Engineer: Which surface of the target does this binder cover? The target is the replicative helicase loader/inhibitor from Dialister invisus, possibly just one domain of it, and the binder is a 67-residue minibinder.
Target: MNEKIIKAVASLRAFFPTFTKEQTAAYSRILDEYPAEVVSAAIKELVKTETGTYAPPVGRICQMCDKIIAQATGEVEFNAADGWREVMHVVCDVSIYRLGEYKWKDKVAEECARALTIEALMNMQLGTEEDVMRSNFLKMYEGKARQVKKRMQVNRILSDGKITAAIQAVSEKLRLKEAE
Starting binder: MSEEEKEMVRMALESLIDFFGLNEEEAEAARRGLERLIDALNPDEGRLAAGRLVRRAARERERRERR

Here is the predicted structure of the unmutated complex.
Amino acid sequence: MNEKIIKAVASLRAFFPTFTKEQTAAYSRILDEYPAEVVSAAIKELVKTETGTYAPPVGRICQMCDKIIAQATGEVEFNAADGWREVMHVVCDVSIYRLGEYKWKDKVAEECARALTIEALMNMQLGTEEDVMRSNFLKMYEGKARQVKKRMQVNRILSDGKITAAIQAVSEKLRLKEAE
Amino acid sequence: MSEEEKEMVRMALESLIDFFGLNEEEAEAARRGLERLIDALNPDEGRLAAGRLVRRAARERERRERR
Repeated sequence: MNEKIIKAVASLRAFFPTFTKEQTAAYSRILDEYPAEVVSAAIKELVKTETGTYAPPVGRICQMCDKIIAQATGEVEFNAADGWREVMHVVCDVSIYRLGEYKWKDKVAEECARALTIEALMNMQLGTEEDVMRSNFLKMYEGKARQVKKRMQVNRILSDGKITAAIQAVSEKLRLKEAE
Repeated sequence: MSEEEKEMVRMALESLIDFFGLNEEEAEAARRGLERLIDALNPDEGRLAAGRLVRRAARERERRERR
């Protein structure tokens, strides 16, 4: 379980009188599928507006995480079928000797193609073998695209140099203060 | 509240300051706010007071940044 996620969820005890340590553990397990920075941002946003005795249900925190991810990457589209189309373009139309020069448009498709190996994709027989390879690609693609989308959203949010520097400076001051 | 319990509440406030990334001015305001209240509170009330102080600072930061 991610320590940053646990810390973020534990902060709910400062805002909602009925939120327990046991709920901290349970919420943290469910939210572990999200990047820690997204969970932190979701909780920060919710505690600004959610008032009253009871903490938001974990499902509402998940919905906020999904919203943050969607808002940050709403302009990036991942389509598994389009990704497979690029793979077939590479294996059918790009020379093996020039493959290192090819600039992939869809980085998730590139990652999936390399996991299946370009050699296997170039040598597969049409029909049944192609169908199996495509099926494996599509399954892998959807999982990887989801992970990449989350990382890109988090990286874009955190890569603002002013925000990153401010967070690091505050963290450093707190460590020095605690040591005193 | 005991001095040990007061220190636990102060540490909770510092953790929240770090989590929300309050700047030095915001953090000092929150610390002063907590010290005005801490002698009259039990540990649970202190933790909740720390949350309210940090929430207020975060809302004020958001208003400034929107302009």

Analyst: It covers a patch built from helices and a loop. The target's Ala8, Ser11, Ala14, Phe15, Ile43 and Val47 offer mostly small or greasy contacts, Pro17 adds a loop surface, and Lys7, Lys44 and Lys48 bring positive charge. The binder meets this patch with helix 1, through Leu16, Asp18, Phe19 and Phe20, and helix 3, through Arg47, Leu48, Arg55, Arg59 and Glu62. Both the structures and the binding outcomes here are computed from models of the two chains together, not measured, so whether any design really binds is unknown.

Engineer: Round one edits three neighbors on helix 1: Asp18→Leu, Phe19→Met and Phe20→Gln. How does that compare with the starting design?

Analyst: It is predicted to bind far worse, so the starting design remains the incumbent. Before the edits, Asp18 forms a salt bridge with the target's Lys7. Phe19 lies against the target's Ala8, Ser11, Ser40, Ile43 and Lys44, while its backbone hydrogen-bonds to Lys44. Phe20 rests on the target's Phe15, Lys44 and Val47. The edited binder has no reliable placement, so its new contacts can't be read. Losing two aromatic rings probably hurts, though the three edits can't be separated.

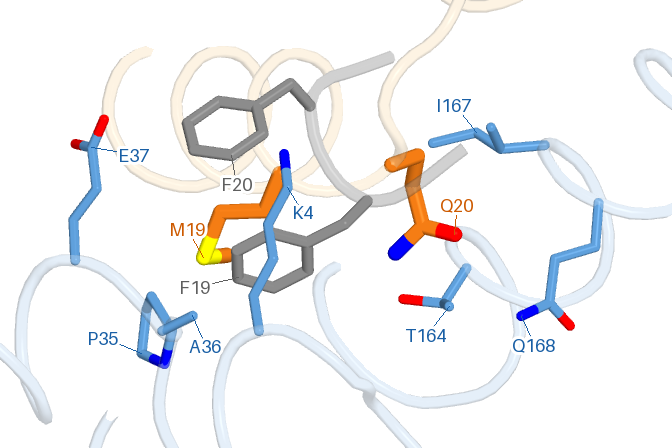
Phe19→Met and Phe20→Gln in close-up, with the old side chains gray, the new ones orange and target residues including Lys4, Pro35 and Ile167 blue. Only one of the repeated predictions is pictured each time, with dashes for its possible hydrogen bonds; only those that persist from model to model count as bonds in the text.

Engineer: Round two pairs Ala12→Leu on helix 1 with Asn42→Thr in a loop. What happens?

Analyst: The pair is expected to be about as strong a binder as the incumbent, which stays in place. Neither position has a steady target contact before or after. Asp18 loses its salt bridge with the target's Lys7, yet the prediction hardly moves, and the contacts don't say what offsets that loss.

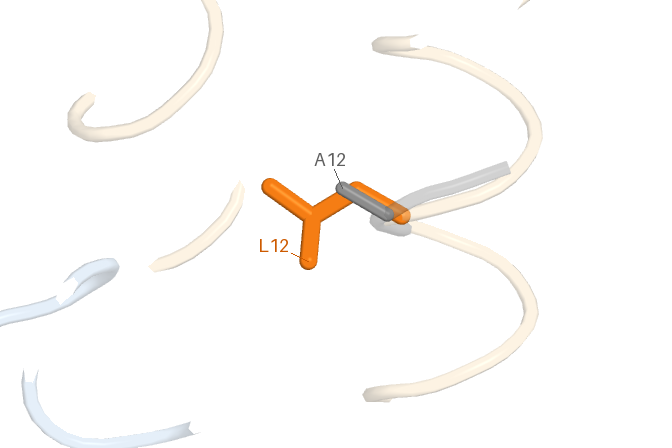
Ala12→Leu in close-up, with no target residue close enough to be drawn.

Engineer: Round three makes Asp18→Asn and Phe19→Tyr. Does the incumbent change?

Analyst: No, this version is expected to be a much weaker binder. Asn18 has no charge with which to keep the salt bridge to the target's Lys7, and Tyr19 adds a polar hydroxyl to a ring that sits among Ala8, Ser11, Ser40, Ile43 and Lys44 of the target. Either change may contribute, but the model can't place the edited binder with confidence.

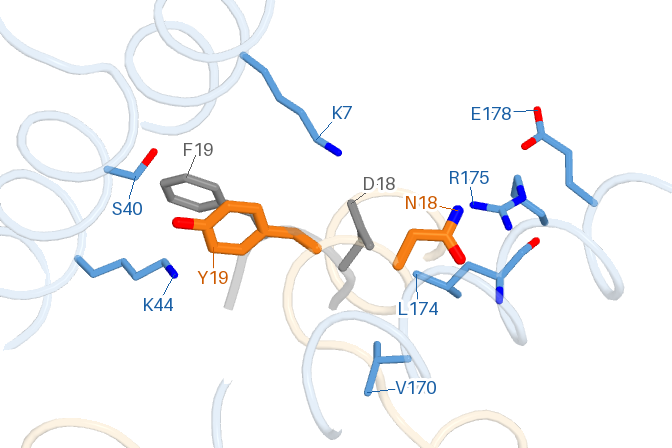
Phe19→Tyr and Asp18→Asn laid onto the earlier design's pose, with the target's Lys7, Ser40 and Lys44 among the residues drawn.

Engineer: Round four brings back Ala12→Leu and Asn42→Thr and adds Val54→Ile on helix 3. How does the trio fare?

Analyst: It is predicted to bind better and becomes the new incumbent. The first two edits made little difference as a pair, so the gain points to Ile54, at least in their company. Val54 had no steady contact; Ile54 reaches the target's Phe15, and its extra carbon plausibly helps there. Nearby, the side chain of Arg55 gains a hydrogen bond to the backbone of the target's Glu50, and Ala58 now rests on Lys48. In exchange, Leu16 leaves the target's Ala14, Phe19 leaves Ser11, and Asp18 gives up its salt bridge with Lys7.

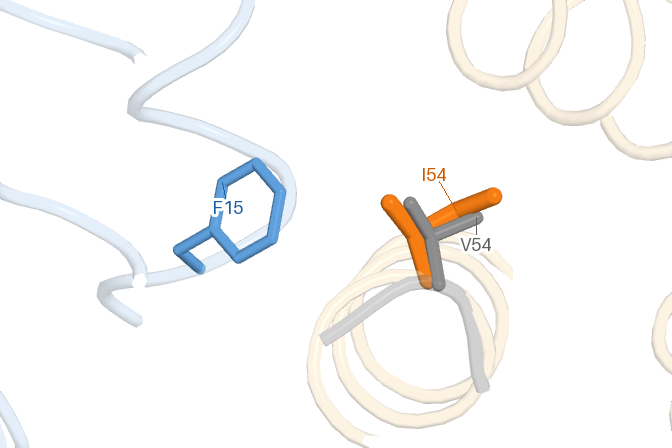
Val54→Ile beside the target's Phe15, with the old binder laid onto the new pose.

Engineer: Round five changes helix 3 twice, with Leu48→Glu and Arg59→Gln. What is the outcome?

Analyst: The double edit is predicted to bind far worse, and the incumbent holds. Leu48 had been sitting against the target's Pro17, and the side chain of Arg59 had been hydrogen-bonding to the backbone of Lys48. A charged Glu is a poor substitute for a greasy Leu beside proline, which may explain part of the drop. Arg59→Gln could matter too, and the new pose is too uncertain to tell.

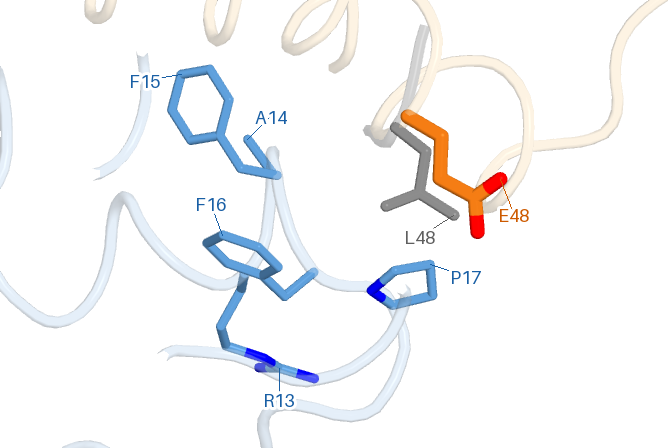
Leu48→Glu in close-up, with the target's Arg13, Ala14, Phe15, Phe16 and Pro17 drawn.

Engineer: Round six combines Asp18→Glu on helix 1 with Ala30→Val on helix 2. Where does that land?

Analyst: This pair is expected to be a stronger binder than the incumbent and replaces it. Asp18 had no steady contact in the round-four design, whereas Glu18 forms a salt bridge with the target's Lys7. The longer acid may simply reach the lysine more easily. Val30 touches nothing on the target, and since the edits came together, its share in the gain is unknown.

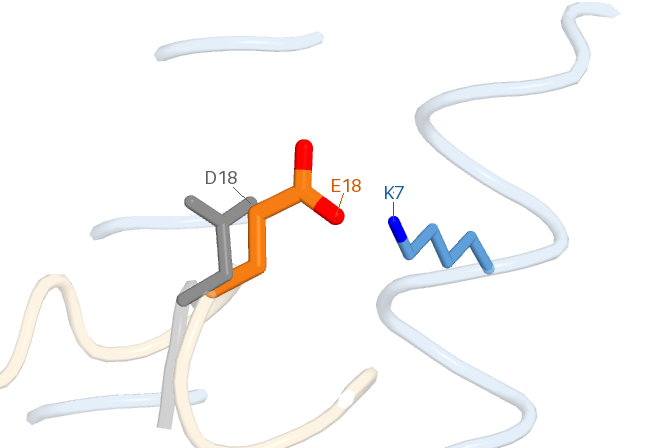
Asp18→Glu in close-up, with the target's Lys7 drawn.

Engineer: Round seven puts basic residues on helix 1 with Phe19→Arg and Phe20→Lys, plus Arg32→Lys on helix 2. Does that suit the target?

Analyst: Apparently not: the prediction is for much worse binding, and the incumbent stays. Phe19 and Phe20 both rest on the target's Lys44, among other residues, so new positive charges there would likely be repelled as well as costing two aromatic rings. Arg32 had no steady target contact. No trustworthy pose shows where the new side chains go.

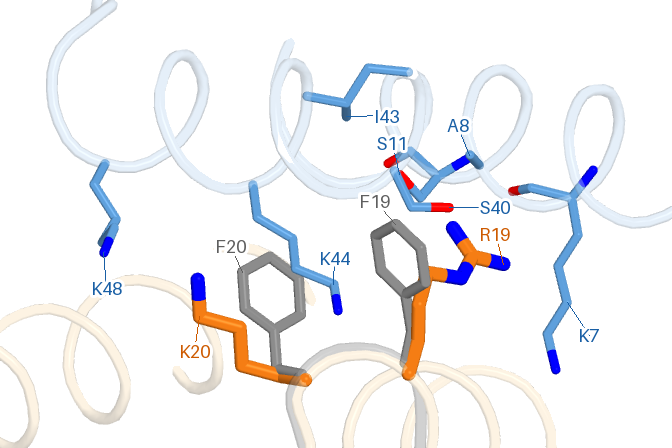
Phe19→Arg and Phe20→Lys laid onto the earlier design's pose, with target residues including Ala8, Ile43, Lys44 and Lys48 drawn.

Engineer: Round eight takes two arginines off helix 3, through Arg47→Ile and Arg52→Gln. What do the predictions say?

Analyst: They make it a far weaker binder, so nothing is carried forward. Arg47 lies against the target's Arg13 and Ala14, and its side chain hydrogen-bonds to the backbone of Arg13, even though the two like charges sit close together. Ile47 can't make that hydrogen bond with its side chain, a likely cost. Arg52 had no steady contact, but its edit can't be ruled out as a contributor.

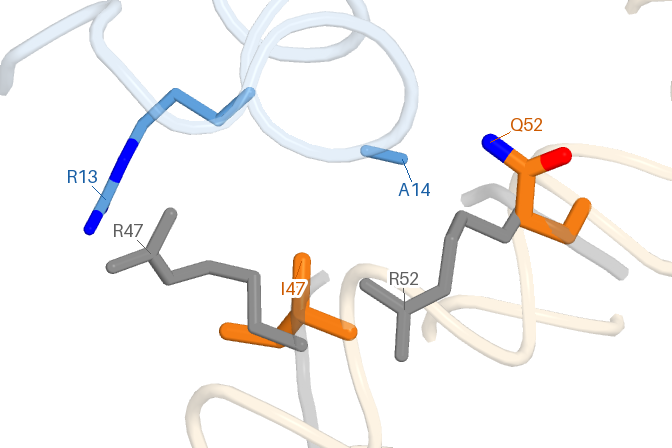
Arg47→Ile and Arg52→Gln in close-up, with the target's Arg13 and Ala14 drawn.

Engineer: Round nine makes Phe19→Leu on helix 1 and Arg55→Asp on helix 3. Is the incumbent displaced?

Analyst: It isn't; the edited design is predicted to bind far worse. Leu19 is greasy but lacks the aromatic ring that Phe19 lays over the target's Ala8, Ser11, Ser40 and Lys44. Arg55 rests on the target's Phe15 and hydrogen-bonds through its side chain to the backbones of Val47 and Glu50. Asp is shorter and oppositely charged, so either edit could be costly.

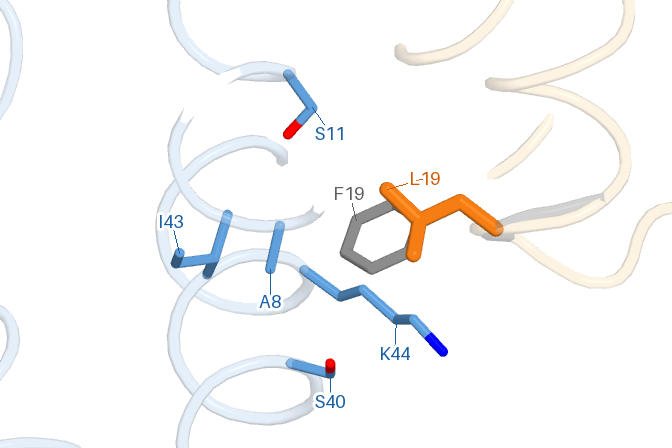
Phe19→Leu laid onto the earlier design's pose, with the target's Ala8, Ser11, Ser40, Ile43 and Lys44 drawn.

Engineer: Round ten tries Phe19→Val together with Arg47→Met. How do they do?

Analyst: Much weaker binding is expected, and the incumbent stands. Val19 is much smaller than Phe19, and Met47 has a long side chain but no charge and no means of replacing arginine's hydrogen bond to the backbone of the target's Arg13. Both losses are plausible causes; the round doesn't separate them.

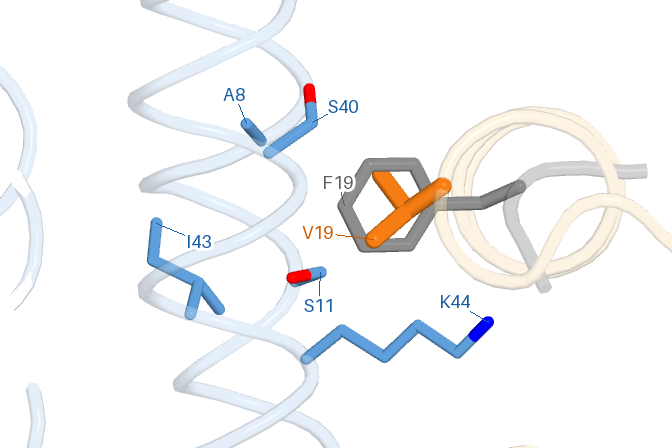
Phe19→Val in close-up, with the target's Ala8, Ser11, Ser40, Ile43 and Lys44 drawn.

Engineer: Round eleven has three edits: Leu16→Asn on helix 1, and Arg47→Ser and Gly51→Phe on helix 3. What follows?

Analyst: The trio is predicted to be a far worse binder and is dropped. Leu16 sits against the target's Phe15, where a polar Asn is probably a poorer match. Ser47 is much shorter than the arginine it replaces. Gly51 only grazes the target's Ala14 and Phe15, so a bulky Phe may crowd that spot. Any of the three might be responsible.

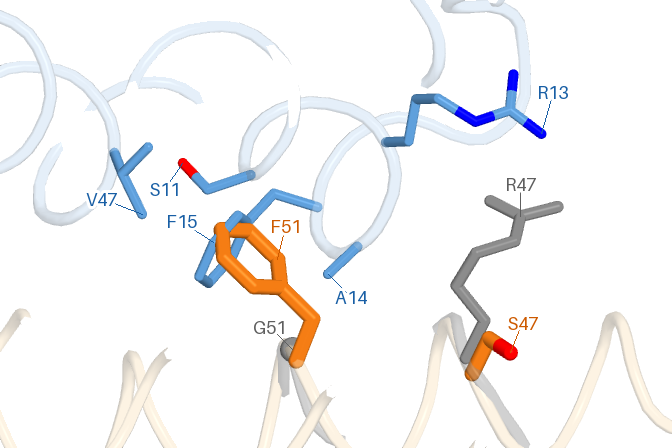
Gly51→Phe and Arg47→Ser laid onto the earlier design's pose, with target residues including Arg13, Ala14 and Phe15 drawn.

Engineer: Round twelve edits adjacent helix 3 positions, Arg47→Asn and Leu48→Ile. Is this pair carried forward?

Analyst: It is not, because binding is predicted to be far worse. Asn47 is polar but shorter and uncharged, so it probably can't stand in for Arg47 at the target's Arg13 and Ala14. Ile48 stays greasy, with a different shape from the Leu that meets the target's Pro17. How much that matters is unclear.

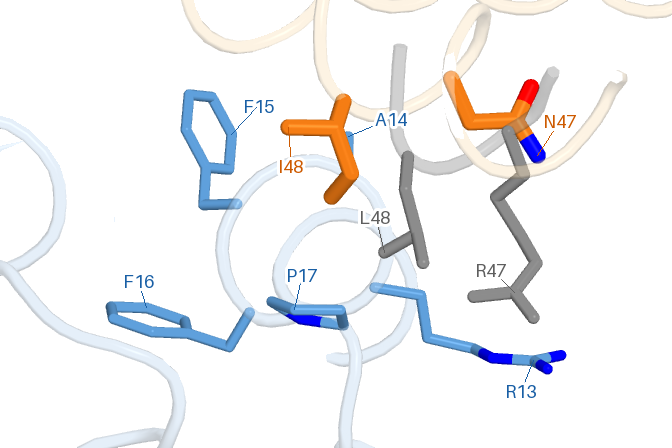
Leu48→Ile and Arg47→Asn in close-up, with the target's Arg13, Ala14, Phe15, Phe16 and Pro17 drawn.

Engineer: Round thirteen uses Leu48→Val and Ala58→Glu, both on helix 3. What is predicted?

Analyst: Far weaker binding, although the contacts look healthy. Val48 still meets the target's Pro17, and Glu58 keeps Ala58's contact with Lys48 while adding a salt bridge to it. The contacts therefore don't explain the drop, and a new salt bridge is no guarantee of a better prediction. The incumbent stays.

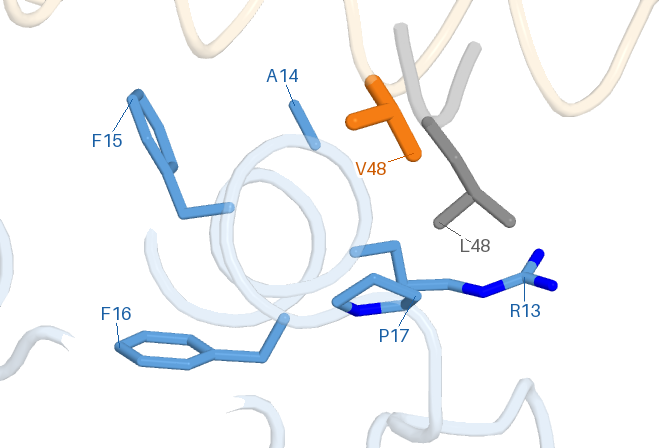
Leu48→Val in close-up, with the target's Arg13, Ala14, Phe15, Phe16 and Pro17 drawn.

Engineer: Round fourteen returns to helix 1 with Leu16→Glu and Phe19→Leu. Any change of incumbent?

Analyst: None; this version is expected to bind much worse. Glu16 puts a charge where Leu16 met the target's Phe15, a likely mismatch. Leu19 again gives up the aromatic ring, as in round nine, and again it has a companion edit that could share the blame.

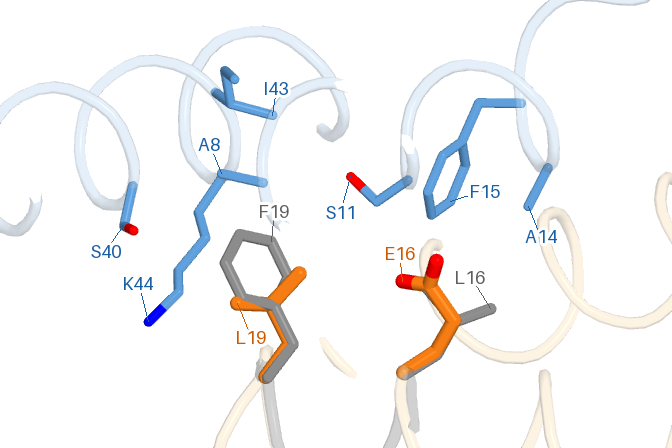
Phe19→Leu and Leu16→Glu laid onto the earlier design's pose, with target residues including Ala8, Phe15, Ile43 and Lys44 drawn.

Engineer: Round fifteen makes three helix 3 edits: Leu48→Val, Ala58→Asp and Glu62→Val. How does it compare?

Analyst: It is predicted to be a far weaker binder, leaving the incumbent in place. Glu62 forms a salt bridge with the target's Lys48 while sitting near the like-charged Glu45; Val62 can't keep that salt bridge. Asp58 replaces an alanine that rested on Lys48. Leu48→Val recurs from round thirteen, so the cause can't be pinned to one edit.

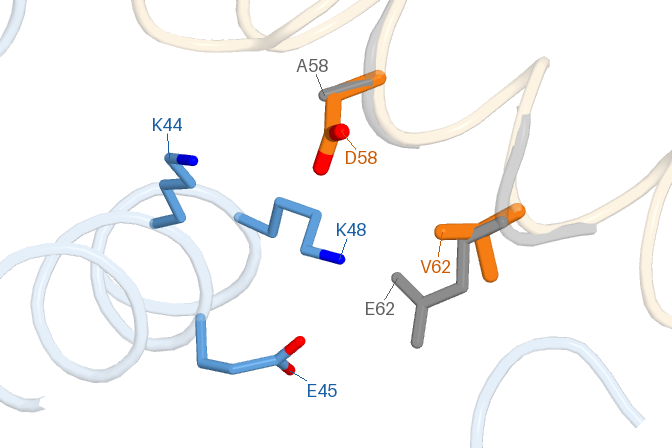
Glu62→Val and Ala58→Asp laid onto the earlier design's pose, with the target's Lys44, Glu45 and Lys48 drawn.

Engineer: Round sixteen joins Ser15→Glu on helix 1 with Ala58→Leu on helix 3. What is the result?

Analyst: The pair is predicted to bind better and becomes the incumbent. The contacts don't explain why. Ser15 made only a marginal contact with the target's Lys7, and Glu15 makes no steady one. Leu58 loses Ala58's contact with Lys48, and Arg59 loses its hydrogen bond to that residue's backbone. The one listed gain is Leu48 reaching the target's Ala14.

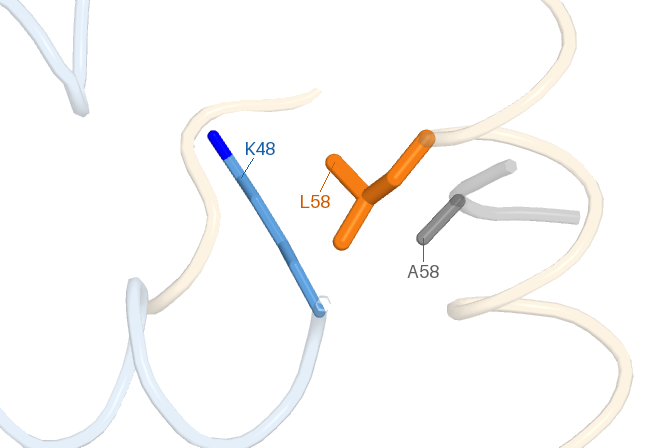
Ala58→Leu in close-up, with the target's Lys48 drawn.

Engineer: That is the last round. Which design is best overall, and what does this target want from a binder?

Analyst: The round-sixteen design is the best, and it is predicted to bind far better than the starting one.
Final binder: MSEEEKEMVRMLLEELIEFFGLNEEEAEAVRRGLERLIDALTPDEGRLAAGRLIRRALRERERRERR

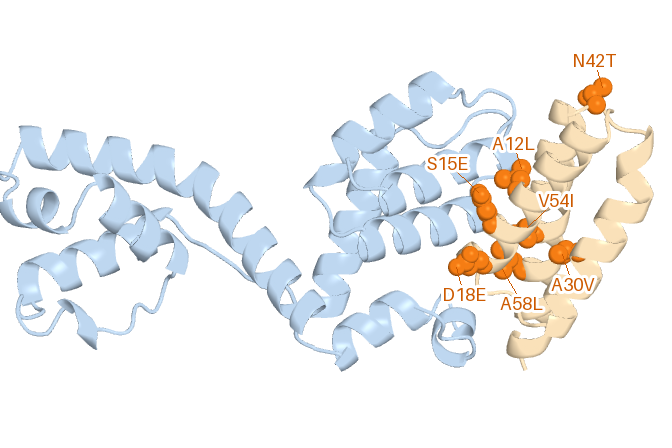
The whole final complex, with the target pale blue, the binder pale orange and side chains that differ from the start shown as orange spheres.

Analyst: On helix 1, the predictions favor Phe at 19 and 20, against the target's Phe15 and Lys44 and their neighbors. Every replacement tried at either position, whether greasy, polar or basic, came in a far weaker design, though always with other edits. Leu16 suits the target's Phe15; polar Asn and acidic Glu both appeared in losing rounds.

On helix 3, they favor keeping Arg47, whose side chain holds the backbone of the target's Arg13. Ile, Met, Ser and Asn all accompanied large drops. Leu48 looks best left alone, since Glu, Ile and Val fared badly in combination. Arg55 should probably stay long and basic, and Ile54 is the best-supported improvement, through the target's Phe15.

Charge at the edge is less certain. Glu18 came with a gain, but its salt bridge to the target's Lys7 is not among the final design's confident contacts. At 58, Leu came with a gain and the acids with losses, always alongside other edits. The advice is to protect the aromatic and arginine anchors, avoid polar or charged replacements for the greasy contacts, and not to count on an added salt bridge alone.